A minibinder for this site on a DUF4087 domain-containing protein from Sphingomonas has to grip a surface made mostly of loops. Exposed backbone groups there call for hydrogen bonds, while aromatic and aliphatic side chains, interspersed with charged ones, call for nonpolar cover.

Target sequence: MSIIDLARPRYFQLARRSRDAVMKLISACSIGAALSFLAWSAMPARASSAKLAPTLETRCGWFVNVTPGNFELDDAQGQWTLAQQGGYQAEGLDALPDMSAKGWVAINGPHGHSCACMTVSVDRSTMLVTHFYAARPVPLERCRADRRLPKP

Starting binder, 66 residues: GVETVRYRSKRFDVEIPKGGEVYVEALPNFYIVWFKSPKTGKWRMINVPEEDIEVDEEKKTLRFLR

The predicted pose of the binder on its target:
Amino acid sequence: MSIIDLARPRYFQLARRSRDAVMKLISACSIGAALSFLAWSAMPARASSAKLAPTLETRCGWFVNVTPGNFELDDAQGQWTLAQQGGYQAEGLDALPDMSAKGWVAINGPHGHSCACMTVSVDRSTMLVTHFYAARPVPLERCRADRRLPKP
Amino acid sequence: GVETVRYRSKRFDVEIPKGGEVYVEALPNFYIVWFKSPKTGKWRMINVPEEDIEVDEEKKTLRFLR
Repeated sequence: MSIIDLARPRYFQLARRSRDAVMKLISACSIGAALSFLAWSAMPARASSAKLAPTLETRCGWFVNVTPGNFELDDAQGQWTLAQQGGYQAEGLDALPDMSAKGWVAINGPHGHSCACMTVSVDRSTMLVTHFYAARPVPLERCRADRRLPKP
Repeated sequence: GVETVRYRSKRFDVEIPKGGEVYVEALPNFYIVWFKSPKTGKWRMINVPEEDIEVDEEKKTLRFLR
């Protein structure tokens, strides 16, 4: 038998997984299936990607969660997406530790930013974090003193 | 003091104040829960696997299953 504990907070807010990828991408034409064979010859064949082992990188910068469900790491090379409303989530993101443990700046309720270093793999063509392995918060001064970083 | 609910997992061992402010973010396979520490008053965040928690938006409750 599991032990069940119930919290009844005075104030409660739930940010949903995105239904917000609200896929209103509505297929407009069901009738146009008839005549597209000639268009195929105009498409360039895109080479299948070669499968390479993921490259692990340590990246340090602003960890940003100013709106629910949207997570970024902003470093000197740009803004890397960890999670986005609409369902994107880096593989392994459930290993995210308490990112508020050091130097958290709350801007929107609890949401805000901190400075962190992360072990990740990325896709530079999409600016996505493809795999998340670990993160640690670091003092804010590390990011604030780094001239290469944007403001969070 | 403040009455709390305790949640314990491999990575987290926290006490969440009953009657406090709580923000919950639902990701594809886990929840992030923000609460104020009863000791420091500062925001804390944890992640909770879906199998460890029931979230009831209508009743505004969190029920930990472990």

All structures and binding effects described here are computed, and none has been measured. Each mutant is compared with the parent sequence, the best design up to that point, and replaces it only if predicted binding improves. Residues belong to the binder unless marked as the target's.

## E25D/K60R

E25, on strand 3, lies against target P68 and H111 and hydrogen bonds to H111 and the G69 backbone. K60, on strand 7, touches target F12. Predicted binding is improved, and this mutant becomes the parent sequence.

The shorter D25 keeps those interactions and also meets target G69 more closely. R60 pairs backbone to backbone with target L6, as V22 now does with target A7. Either a snugger fit at 25 or the rearranged target N-terminal segment could explain the gain.

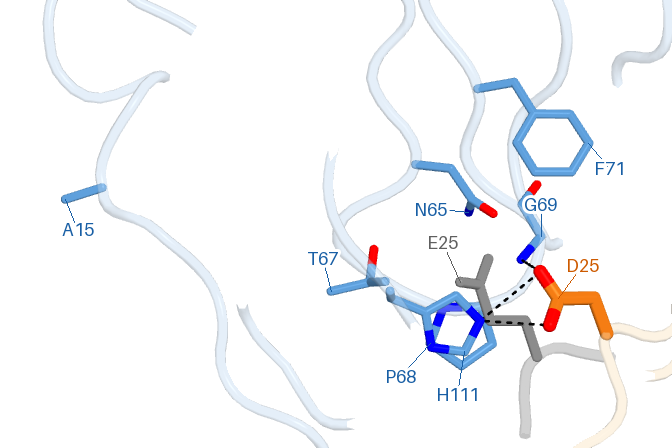
E25D near target P68, G69 and H111, with the old side chain gray, the new one orange and target residues blue. Dashes in these pictures mark polar contacts in a single prediction; a bond that most other predictions lack is treated as absent in the text.

## F30Y/F64L

F30, on strand 4, rests against target L93 and D94, and F64 contacts target I4. The pair is expected to reduce affinity and is dropped.

L64 still reaches target I4. Y30 leaves target L93 and hydrogen bonds to target Q89, which N29 stops doing. The hydroxyl may trade useful nonpolar contact for a bond the binder already had.

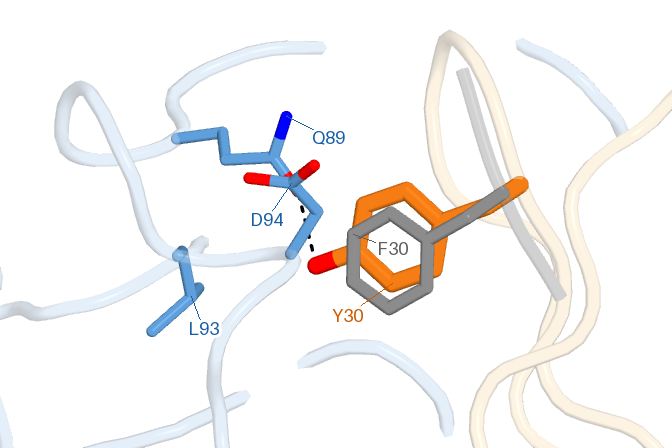
F30Y with target Q89, L93 and D94.

## R11Y/V24D

Loop residue R11 hydrogen bonds to the backbone of target D94, A95 and L96, while V24 on strand 3 touches target L6. By the model, this mutant is far less likely to bind.

No reliable bound arrangement emerges, so the reasons are conjecture. Tyrosine cannot mimic arginine's spread of hydrogen bond donors, and aspartate would put a charge against a leucine.

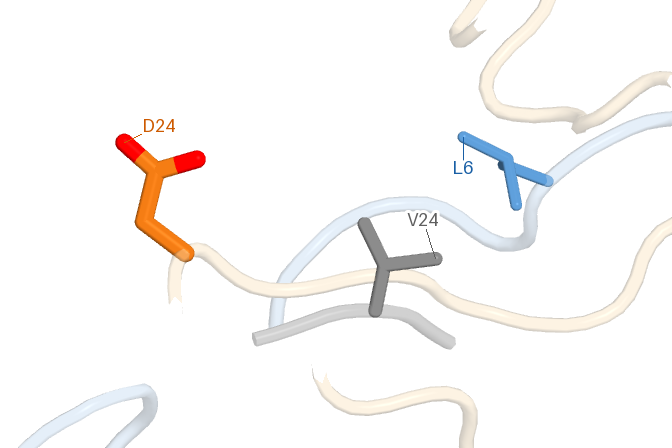
V24D beside target L6, with the mutant overlaid on the earlier design's pose.

## N47P

N47, on strand 5, hydrogen bonds to the backbone of target D94 and L96. Proline here is expected to enhance affinity, and it joins the parent sequence.

P47 gives up those bonds and sits against target L96, while nearby M45 gains contact with target F63. Nonpolar contact, perhaps helped by a stiffer backbone, appears to be worth more here than asparagine's polar interactions.

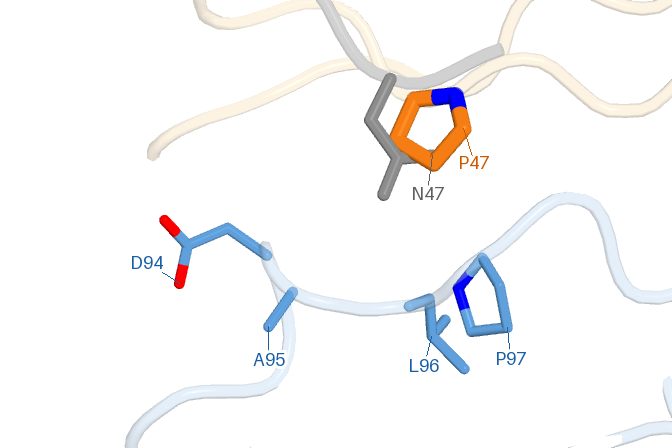
N47P alongside target D94, A95, L96 and P97.

## R11M/M45Y

R11 binds the backbone of target D94 to L96. M45, on strand 5, contacts target F63 and M99, and its backbone hydrogen bonds to target D98 and S100. Predicted binding is reduced.

Y45 retains these contacts and adds target W104 and N65. M11 touches target P97 but makes none of arginine's hydrogen bonds, and D25 loses its bond to target G69. The missing bonds are a plausible cause, though the bulkier Y45 may contribute.

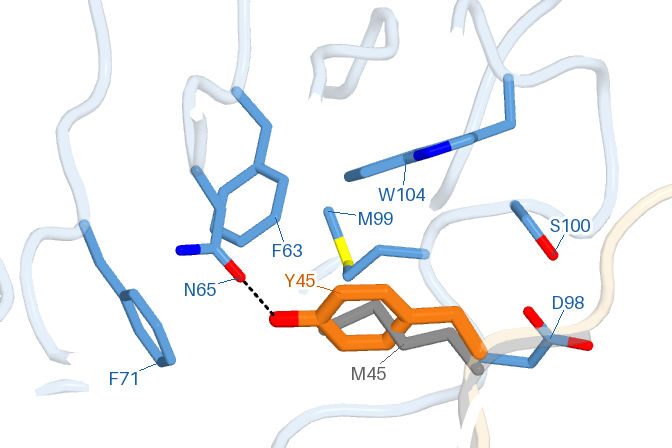
M45Y among target F63, N65, M99 and W104.

## Y31F/I46T

Y31, on strand 4, leans on target R16 and hydrogen bonds to it, whereas I46 only grazes target D98. The model finds this mutant about as likely to bind as the parent sequence, which stays in place.

F31 contacts target L14 instead, and T46 has no persistent partner. Neither original side chain seems essential, unless losses and gains cancel.

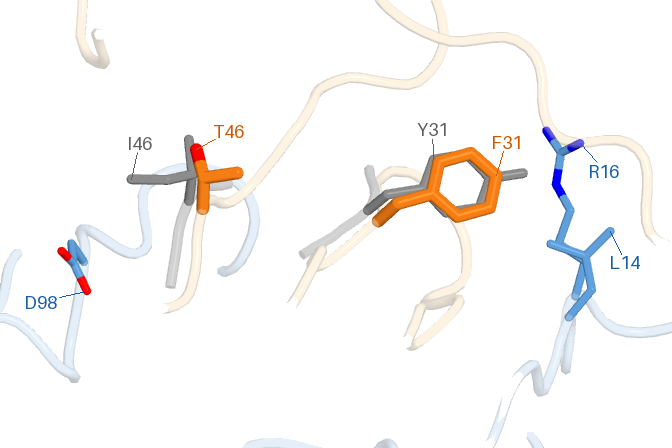
Y31F/I46T with target L14, R16 and D98.

## E57N

E57 sits in a loop and touches target A15. With asparagine, predicted binding is essentially unchanged.

N57 makes no lasting contact with the target, suggesting that the glutamate's charge and contact contribute little.

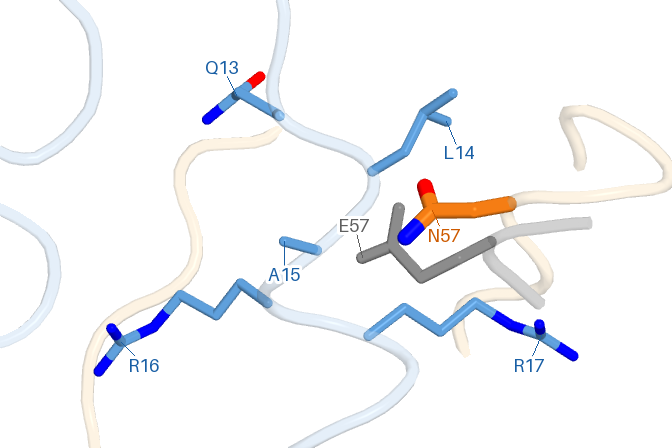
E57N near target L14, A15 and R16.

## Y23F/P28R

Y23, on strand 3, contacts target A7, P9 and P110. Loop residue P28 touches target Q89 and makes a backbone hydrogen bond to target R16. Predicted binding is improved, and both mutations enter the parent sequence.

F23 stays against target A7 and P110. R28 lies along target Q89, hydrogen bonds to it through the backbone and forms a salt bridge with target E91. Neighboring L27 gains target G69 and Q89. Better engagement of this loop is a likely reason, although the two mutations are not separated.

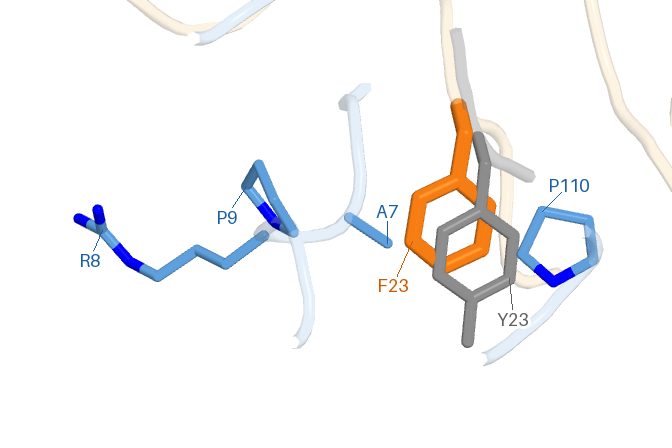
Y23F with target A7, P9 and P110.

## R60K

R60 pairs with the backbone of target L6, hydrogen bonds to that of A7 and contacts L6 and R8, close to R8's like charge. Restoring lysine leaves predicted binding about the same, so R60 stays.

K60 retains only the backbone pairing. Arginine's extra contacts therefore seem dispensable, or offset by repulsion. This hints that E25D drove the first gain, though the surrounding sequence has since changed.

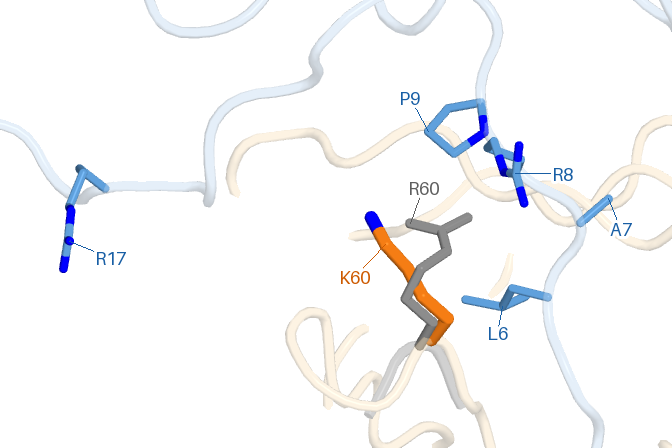
R60K beside target L6, A7 and R8.

## R28S/I32Y

R28 engages target Q89 and E91, while I32 on strand 4 only brushes target F71. This mutant is less likely to bind, by the model.

S28 still hydrogen bonds to target Q89 but loses the salt bridge. Y32 reaches target F71 and L96 and bonds to the P97 and M99 backbone. The binder shifts, and I16 and V22 lose target I4. The larger ring may push the binder out of place, or serine may offer too little surface.

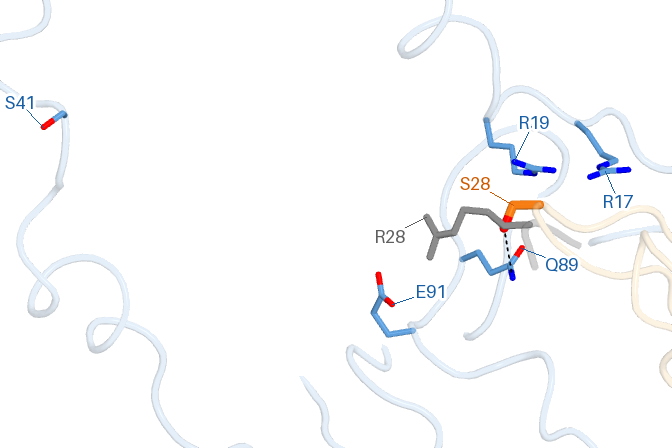
R28S with target R19, Q89 and E91.

## I32V

I32 makes only marginal contact with target F71. Shortening it to valine has no clear effect on predicted binding.

V32 is just as lightly engaged, so the extra methyl group of isoleucine probably does little at the interface.

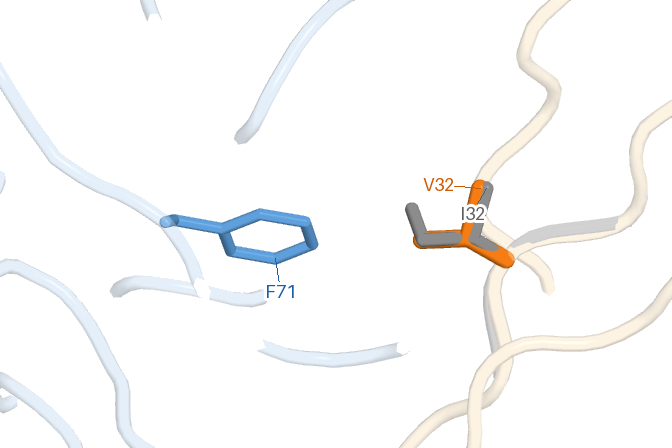
I32V next to target F71.

## A26R/R60K

A26, on strand 3, skims target Q85, and R60 runs along target L6 to R8. Expected affinity remains level with that of the parent sequence.

R26 finds no partner beyond the same faint contact, and K60 again keeps the backbone pairing with target L6. An added charge apparently offers little without something to pair with.

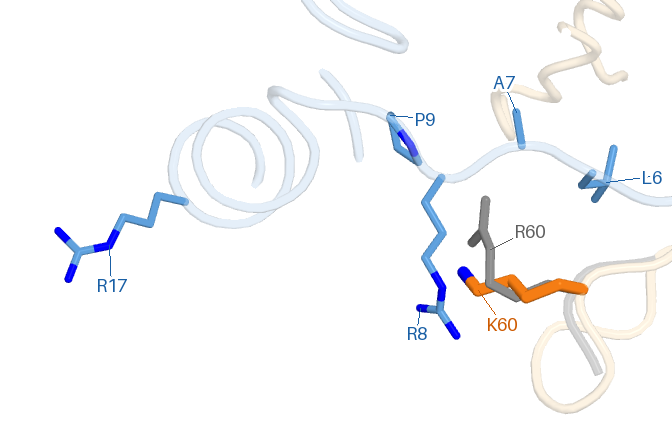
R60K near target L6, A7 and R8.

## R11S/F30W

R11 bonds to the backbone of target D94 to L96, and F30 covers target L93 and D94. Together, these mutations are expected to reduce affinity.

W30 keeps both contacts, adds target F71 and hydrogen bonds to target Q89. S11 falls out of contact, and D25 loses target G69. Every mutant lacking R11 fares worse in the predictions, which points to its hydrogen bonds, but each also carries a second mutation.

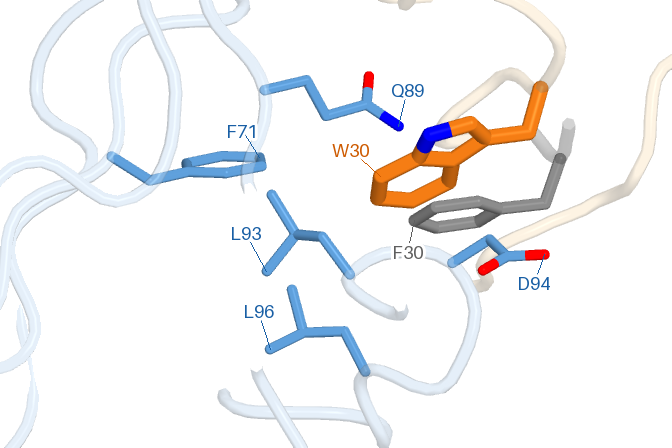
F30W among target F71, Q89, L93 and D94.

## F23Y/E57R

F23 lies against target A7 and P110, while E57 has no regular target partner in the current parent sequence. Predicted binding is unchanged.

Y23 makes the same contacts, and R57 remains unengaged. Either ring seems to serve at 23, which suggests, without isolating it, that P28R supplied the gain in Y23F/P28R.

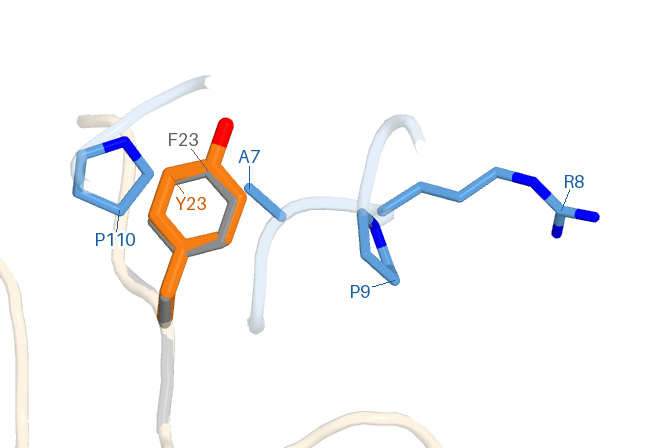
F23Y with target A7 and P110.

## R28P/F30P

R28 contacts target Q89 and E91, and F30 contacts target L93 and D94. The model makes the double proline mutant less likely to bind.

P30 keeps the same partners, but P28 scarcely reaches target Q89 and the salt bridge is gone. N29 also loses its hydrogen bond to target Q89. Two prolines so close together may distort the loop as well as removing side-chain surface.

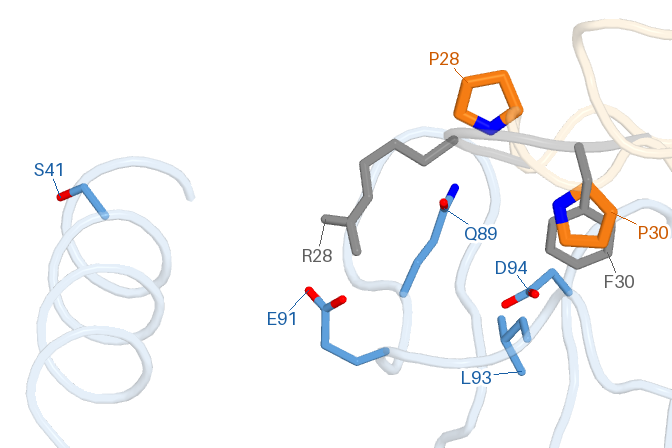
R28P/F30P with target Q89, E91, L93 and D94.

## M45N

M45 nestles against target F63 and M99, with backbone hydrogen bonds to target D98 and S100. Asparagine reduces predicted binding.

N45 loses these interactions and makes only a hydrogen bond to the target M99 backbone. As a lone mutation, it offers direct support for methionine here, probably because a short polar side chain cannot fill this nonpolar spot.

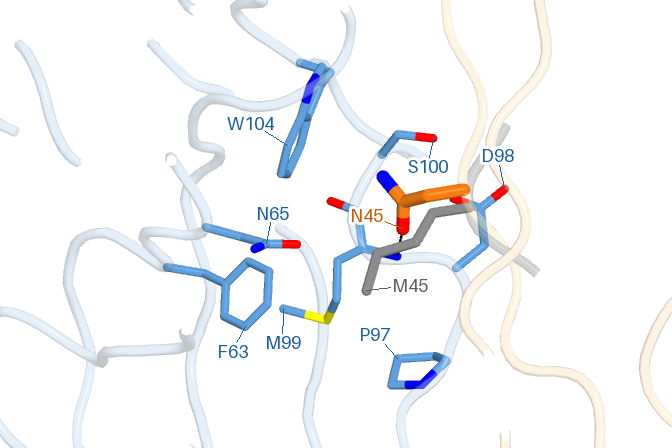
M45N near target F63, D98, M99 and S100.

## K18L/R28Y

Loop residue K18 lightly touches target I3 and I4, while R28 meets target Q89 and pairs with E91. No real change in affinity is expected, and the mutant is not kept.

L18 remains peripheral. Y28 loses the salt bridge but stays against target Q89, reaches target R19 and hydrogen bonds to the target G86 and G87 backbone. A large side chain with other partners can apparently stand in for the charge pair.

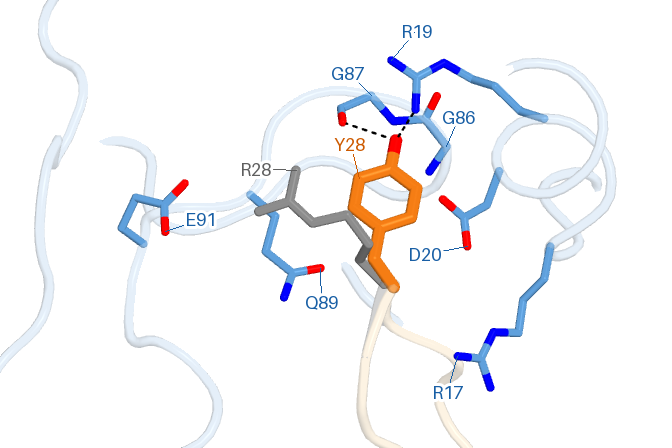
R28Y with target R19, G86, G87, Q89 and E91.

## The final design

The best design overall carries Y23F/E25D/P28R/N47P/K60R. Its predicted binding is greatly improved over the start, and its interface is modelled with confidence.

Final sequence: GVETVRYRSKRFDVEIPKGGEVFVDALRNFYIVWFKSPKTGKWRMIPVPEEDIEVDEEKRTLRFLR

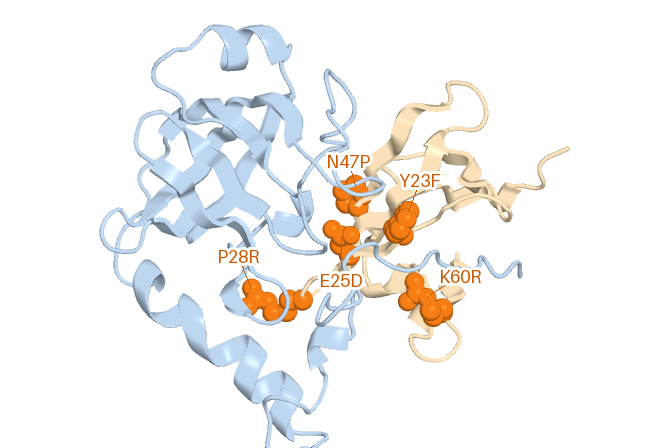
The final complex, with the target pale blue, the binder pale orange and side chains that differ from the start as orange spheres.

## What the target wants

The predictions favor nonpolar contact combined with hydrogen bonds to the target's loop backbone. The clearest preferences, from single mutations, are methionine at 45 against target F63 and M99, and proline at 47 against target L96. Paired mutations support arginine at 11 for the target D94 to L96 backbone, aspartate at 25 for target G69 and H111, and a large side chain at 28, arginine or tyrosine, along target Q89.

Phenylalanine at 30 covers target L93, and no mutant replacing it matches its parent sequence. Either phenylalanine or tyrosine suits 23. W34 and W43 flank target P110, and strand 7 pairs with the target's N-terminal backbone, though the need for these is untested. Positions 18, 26, 31, 46 and 57 tolerate the substitutions tried, as do 32 with valine and 60 with lysine.

The predictions argue against asparagine at 45 or 47 and, less directly, against removing R11, placing an acid at 24, enlarging 32 or putting prolines at both 28 and 30. Larger rings at 30, 32 and 45 add contacts, yet each appears only in mutants with reduced predicted binding.